The target is a DUF2262 domain-containing protein from Capnocytophaga.

Target sequence: MKTITSNDLKNNQATILFNENPLTLVLEPDGEPLENTLKLTNSLIPRLNEMDGKAKKYLAKECLDTYNNKIRGEDKARLDLHSFENQLVLDEISFVGDDFMLFFYKGILEDFTWMASSSDGENFDEFDILT

Starting minibinder sequence: MEHFLNYPLITQELALEFISFLRRKLKEEGEVTKEEILEFMEENGAPEEAYKQFIALLEFEKRRFRKAQ

Predicted structure:
């Protein structure tokens, strides 16, 4: 994958292809020079496949029971960990400051967004679900 | 439910108050500054360590506003 420069950004955003889908990269300097946020972004891009897999596993681990017991309603089939993971599609990553990233997923249910975040570039330790 | 949160340092009540604050600021001013987040945290007694959790809420709400266009 190609390095993202400041010239590639429009409104601090760029779009790349990931697994044949558009992926929006959003850069939020949060008081840092934009260059530091670009460095964070470019450090992640070569590892996208790895981190996408980690985020999906994290979301499934943390959210599957809530999906099955509270969100899906009576009309939707239950999922297991594998099928939950496979229905998630990464569509946006926000890079904040010089060390914080948030992965946003669509899928599983229409109009749902699933978020996992990492403060260390290796592990996901927070999530959120928006309907 | 609009949010199912796992932010260990923010109560659900405080998170919902912050989301209301974010929605007002984004609608009225188009942005929320770092200083405004820190002020909200101080006024509500949130620990400094929770800052990134408040940022996650902000980034989620900003995405919501972009998608509503």
């Amino acid at each position: 994958m190609k390095t993202i420069t400041s010239n590639d950004l429009k409104n601090n955003q760029a779009t790349i292809l990931f697994n044949e889908n558009p992926l929006t990269l959003v850069l939020e300097p949060d008081g840092e020079p934009l260059e530091n946020t670009l460095k964070l972004t470019n450090s992640l891009i070569p590892r996208l496949n790895e981190m996408d897999g980690k985020a999906k596993k994290y979301l499934a681990k943390e959210c599957l029971d809530t999906y099955n017991n509270k969100i899906r309603g009576e009309d939707k089939a239950r999922l297991d960990l594998h099928s939950f993971e496979n229905q998630l599609v990464l569509d946006e990553i926000s890079f904040v400051g010089d060390d914080f990233m948030l992965f946003f997923y669509k899928g599983i249910l229409e109009d749902f967004t699933w978020m996992a975040s990492s403060s260390d570039g290796e592990n996901f330790d927070e999530f959120d679900i928006l309907t | 439910m609009e949010h199912f949160l796992n932010y260990p340092l923010i109560t659900q009540e405080l998170a919902l108050e912050f989301i209301s604050f974010l929605r007002r600021k984004l609608k009225e001013e188009g942005e929320v500054t770092k200083e405004e987040i820190l002020e909200f945290m101080e006024e509500n007694g949130a620990p400094e360590e929770a800052y990134k959790q408040f940022i996650a809420l902000l980034e989620f709400e900003k995405r919501r506003f972009r998608k509503a266009q």

All structures and binding changes described here are computational predictions, not experimental observations.

## Trial 1: K62H

The binder with K62H was predicted to be a comparable hit to the starting design, our first template. On helix 3, K62 had lain against the target's E28 and formed a salt bridge with it, whereas histidine only grazed it. That bridge seemed to contribute little, and the template was unchanged.

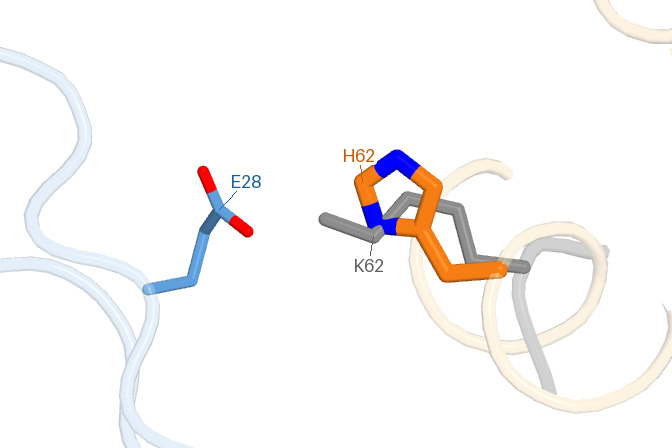
K62H beside target E28, with the old side chain in gray, the new one in orange and the target residue in blue. Here and below, any dashes link polar atoms that lie close in one sampled model; a bond that most other predictions lack is treated as absent in the text.

## Trial 2: E2L/F60R

The computed verdict on E2L/F60R was essentially unchanged binding, and neither mutation was kept. F60, on helix 3, had rested against target F104, T113, M115, D128 and L130. Arginine retained L130 and formed a salt bridge with D128, perhaps offsetting the lost packing. On the binder's strand, L2 lost the backbone hydrogen bond to target T131, and H3 let go of target D128 and L130.

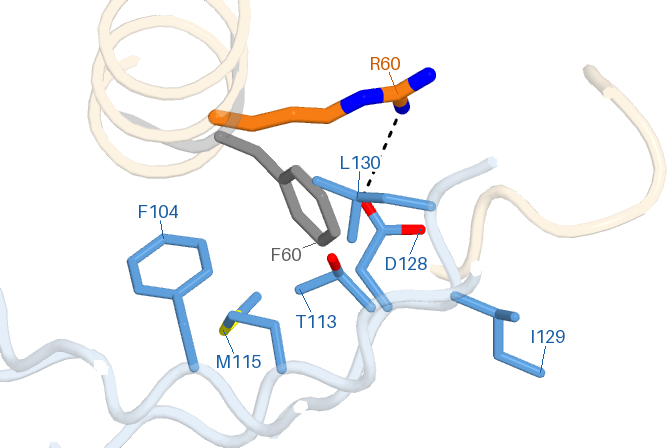
F60R among target F104, T113, M115, D128 and L130.

## Trial 3: P8H

P8H left the binder neither tighter nor looser in the prediction and was not retained. This loop proline had only brushed target E126, and histidine hydrogen-bonded to it. Such a bond may do little more than replace one to water.

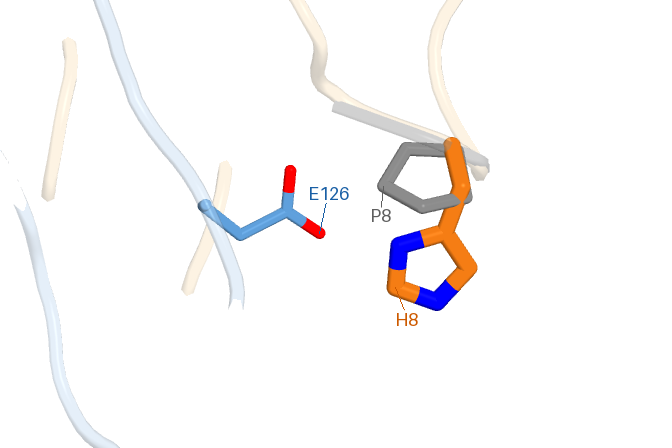
P8H beside target E126.

## Trial 4: K34M

Taken alone, the K34M variant was predicted to bind less tightly than the template and was dropped. Both side chains reached from helix 2 to lie against target D30, while the binder's H3 lost its packing against target D128. Removing a positive charge near an aspartate could matter, but the contacts gave no clear explanation.

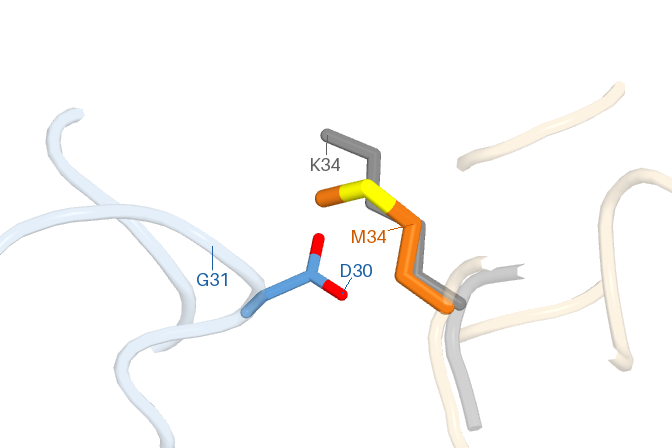
K34M beside target D30 and G31.

## Trial 5: E59K/F65Y

With E59K/F65Y, the binder was modelled as a hit comparable to the template, which stayed in place. E59, on helix 3, had sat near the like charge of target E28, touching V96 and L102 and hydrogen-bonding to S94. Lysine made a salt bridge with E28 but gave up S94, possibly an even trade. Binder position 65 had no lasting target contact with either ring.

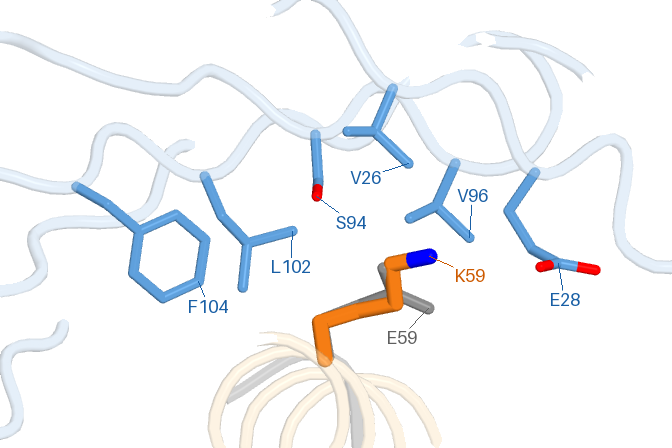
E59K among target E28, S94, V96 and L102.

## Trial 6: E39S/E59M

The predicted verdict on E39S/E59M was improved binding, and this became the template. M59 lay against target E28, S94 and V96 without the glutamate's charge repulsion. Since lysine had also removed that repulsion without a net gain, a neutral, greasy side chain may suit this partly hydrophobic patch better. Position 39, on helix 2, stayed clear of the target, so M59 was the likelier cause, though it was never isolated.

Elsewhere, binder N6 gained hydrogen bonds to target F127 and D128, while binder E2 and H3 lost theirs to target T131 and D128, respectively.

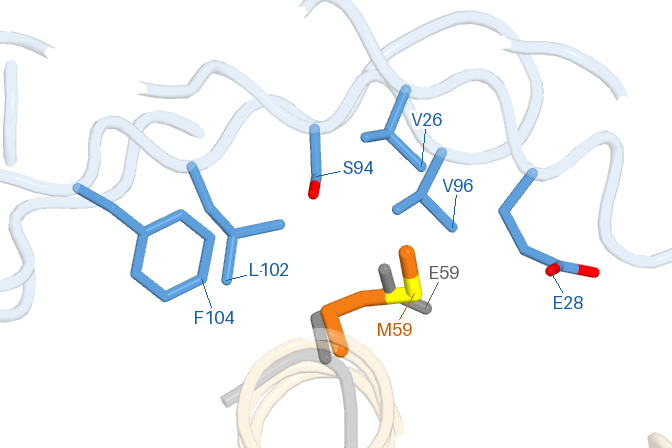
E59M among target E28, S94, V96 and L102.

## Trial 7: K52E/K67D

K52E/K67D made for a looser binder in the prediction and was discarded. On helix 3, K52 had formed a salt bridge with target D99. Glutamate kept the contact with target F100 and found a hydrogen bond to S119, but set a negative charge beside D99. Binder position 67 lost only a glancing contact with target D91, making the reversal at 52 the more plausible cause.

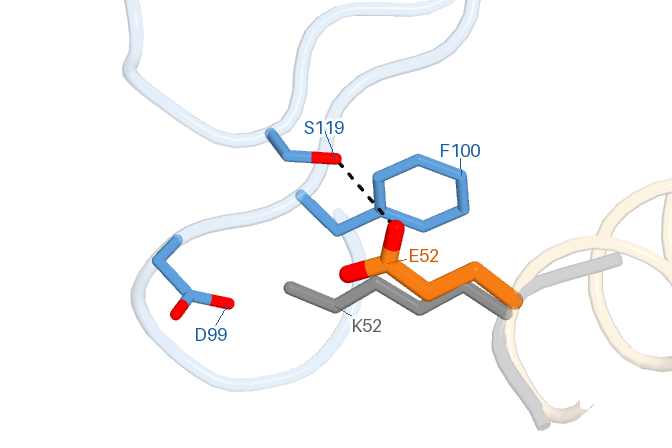
K52E beside target D99, F100 and S119.

## Trial 8: K52A

On its own, K52A was expected to bind less tightly than the template, so lysine stayed. Alanine still touched target F100 but could not pair with D99, and hydrogen bonds also shifted around binder H3 and N6. As alanine introduced no repulsion, the salt bridge itself appeared to be valuable.

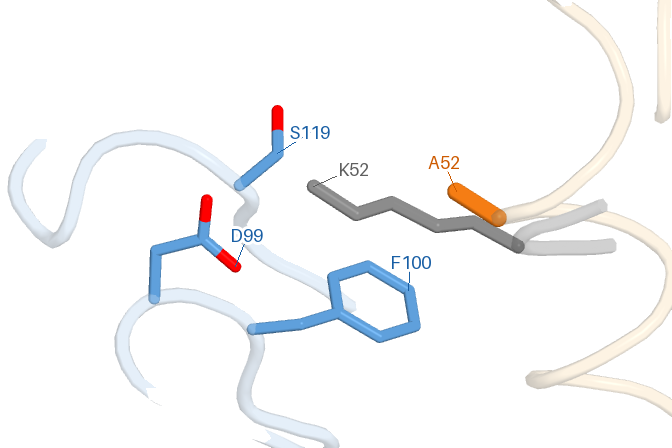
K52A beside target D99, F100 and S119.

## Trial 9: R66H

The binder with R66H was a weaker predicted hit than the template and was set aside. Near the end of helix 3, R66 had formed a salt bridge with target E92. Histidine, shorter and mostly uncharged, merely skimmed target Q13. The missing bridge was the likely cost, although binder N6 also lost hydrogen bonds.

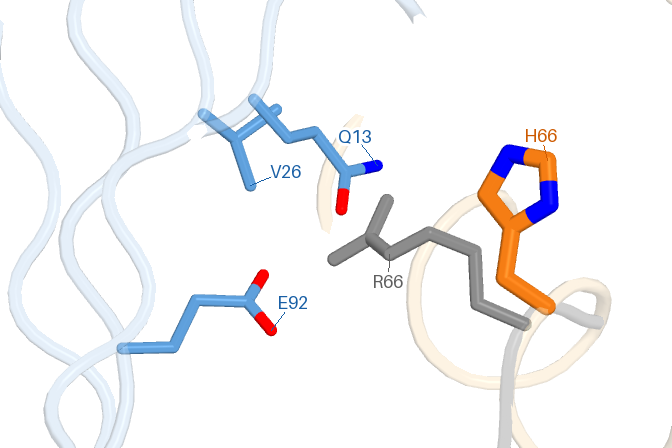
R66H with target Q13, V26 and E92.

## Trial 10: R63T

For R63T, the computed verdict was reduced binding, and arginine was retained. From helix 3, R63 had paired with target D91 and E92 and leaned on F104, albeit near the positive K106. Threonine touched and hydrogen-bonded to E92 alone. Losing the salt bridges and the aromatic contact apparently outweighed any relief from repulsion.

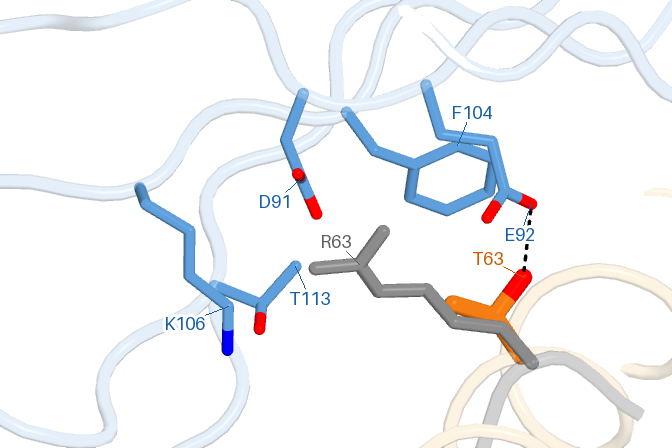
R63T among target D91, E92, F104 and K106.

## Trial 11: F4L/L5M

F4L/L5M was predicted to make the binder neither tighter nor looser, and the template stood. On the binder's strand, L4 kept target I71 and I129, lost T66 and gained a backbone hydrogen bond to I129. M5 settled against target D128, which L5 had only brushed. Binder E2 and H3 regained hydrogen bonds while N6 lost some, so the changes may have cancelled.

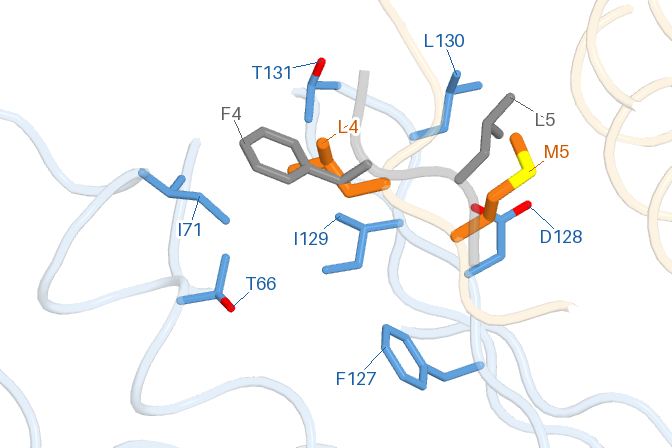
F4L/L5M with target T66, I71 and the stretch from F127 to T131.

## Trial 12: L5F

Taken alone, the L5F variant was predicted to bind more tightly, and it became the template. Leucine had made only faint contact with target D128, I129 and L130, whereas phenylalanine lay against D128. Nearby, binder M1 met target L130 and binder E2 recovered its backbone pairing with target T131, though binder N6 lost a hydrogen bond to D128.

The ring may have helped seat the binder's strand along the target's. Methionine had made similar contacts without a gain, but it came with F4L, which clouded the comparison.

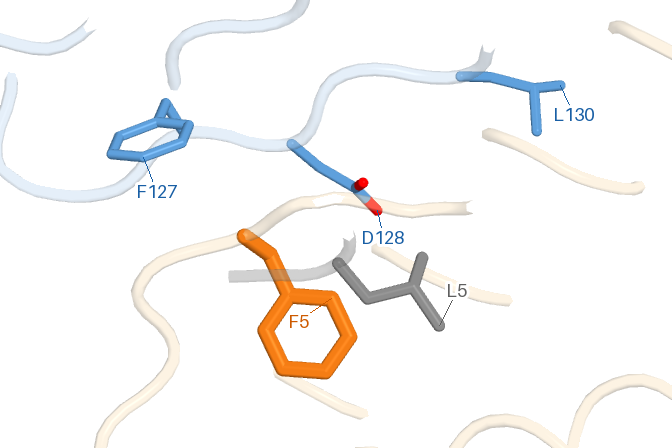
L5F beside target F127, D128 and L130.

## Trial 13: E2K/K27E

The binder carrying E2K/K27E was modelled as a weaker hit than the new template and was not kept. K2 preserved the strand's backbone bonds to target T131, and position 27, on helix 1, had no persistent target contact before or after. The losses were indirect: binder F5 left target D128, and binder N6 left target Y58 and E126. This pair could not show which mutation was responsible.

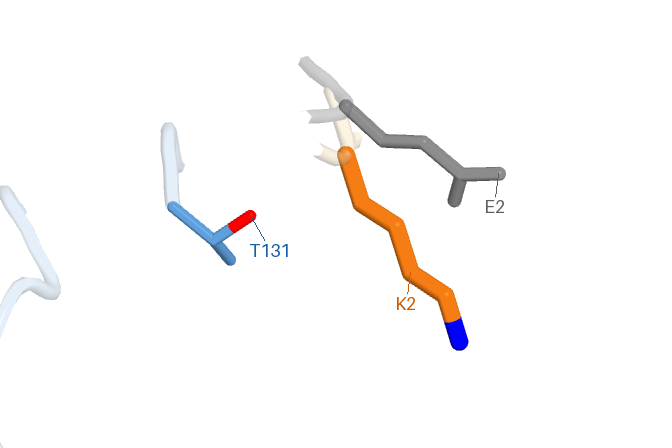
E2K, from the E2K/K27E variant, beside target T131.

## Trial 14: E2K

The predicted verdict on E2K alone was reduced binding, so glutamate stayed. Here K2 lost the backbone bonds to target T131, and binder M1, H3 and N6 lost contacts with target L130, D128 and Y58, respectively. Lysine may have unsettled the strand and adjoining loops. The T131 pairing could not be the whole explanation, since it had survived in trial 13 and disappeared without a net penalty in trial 2.

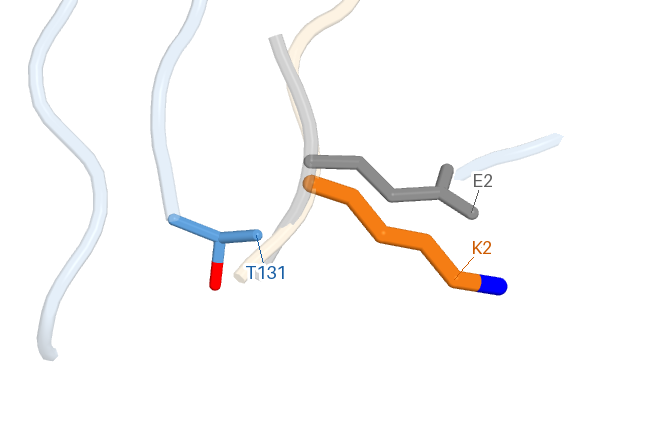
The single mutation E2K beside target T131.

## Trial 15: I55R/A56L

I55R/A56L made the binder far looser in the prediction and was rejected. On helix 3, I55 had covered target V96 and F100, with A56 also against F100. R55 abandoned F100 and formed a salt bridge with target D30, while L56 extended to target L102, M115 and E126. Binder N6 meanwhile lost contacts with target Y58 and E126 and its backbone pairing with F127.

The added bulk may have wedged the helix against the target at the loop's expense, or the charge may have suited the hydrophobic patch poorly. Neither mutation was tried separately.

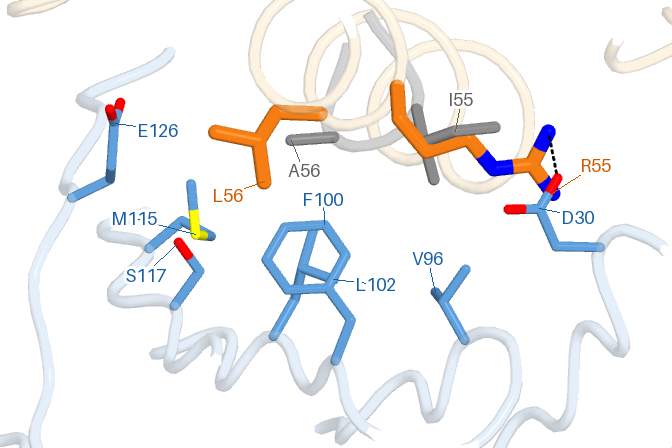
I55R/A56L among target D30, V96, F100, L102, M115 and E126.

## Trial 16: K34M

By itself on this template, K34M was expected to leave binding about as tight, and it was not adopted. Methionine again lay against target D30. This time binder N6, Y7 and R63 picked up contacts with target D125, M115 and T113, respectively, which may have compensated. The penalty in trial 4 thus seemed to depend on the surrounding design.

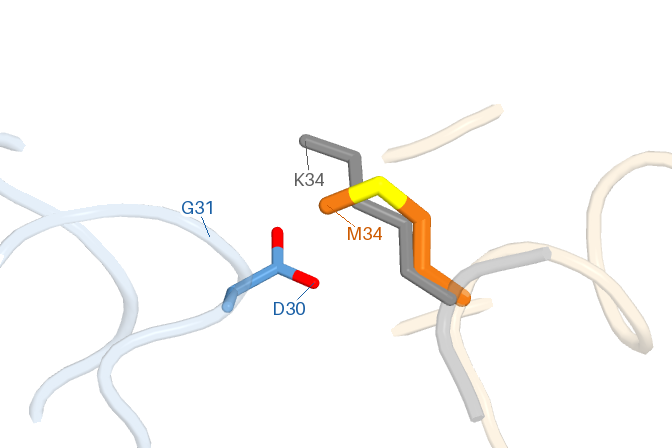
K34M next to target D30 and G31.

## Trial 17: I55V

The binder with I55V was a weaker predicted hit than the template, so isoleucine remained. Valine still touched target V96 and F100 but, being a carbon smaller, probably filled the space less well. Binder Y7 gained target M115, while binder N6 lost its contact with target E126 and a hydrogen bond to F127.

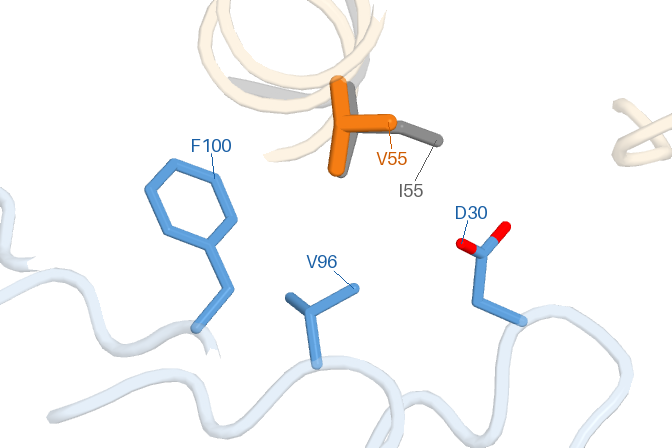
I55V beside target D30, V96 and F100.

## The final design

The best design was that of trial 12, carrying L5F/E39S/E59M, and it was predicted to bind far better than the start.

Final sequence: MEHFFNYPLITQELALEFISFLRRKLKEEGEVTKEEILSFMEENGAPEEAYKQFIALLMFEKRRFRKAQ

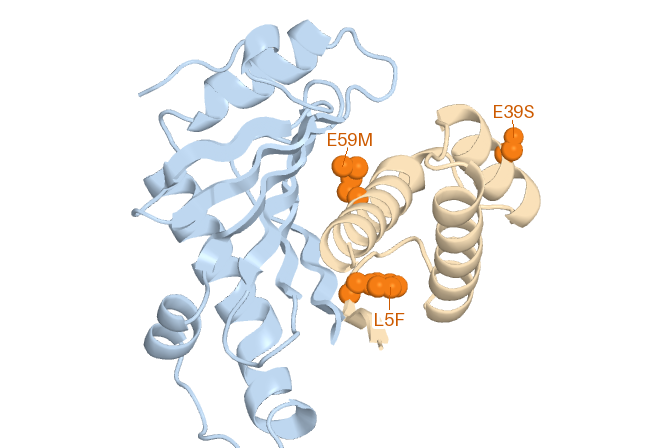
The final complex, with the target in pale blue, the binder in pale orange and the side chains of L5F/E39S/E59M as orange spheres.

## What this target wants

The predictions favored a binder that paired a short strand and loop with target F127 to T131 and laid a helix across the target's strands. On the binder's strand, they preferred phenylalanine to leucine at 5 and glutamate to lysine at 2.

On helix 3, they favored hydrophobic residues over target V96, F100 and L102: isoleucine at 55 and, judging from paired mutations, methionine at 59 and a small residue at 56. Around these, they favored long, positive side chains, with binder K52 facing target D99, binder R63 facing D91 and E92, and binder R66 facing E92. Binder positions 8 and 62 were more forgiving, as were 4 and 60 within the pairs tried.

The changes to avoid, by these predictions, were removing the positive charge at 52, 63 or 66, trimming I55 and, above all, combining a charged residue at 55 with a bulky one at 56. A new salt bridge or hydrogen bond was no guarantee of tighter predicted binding.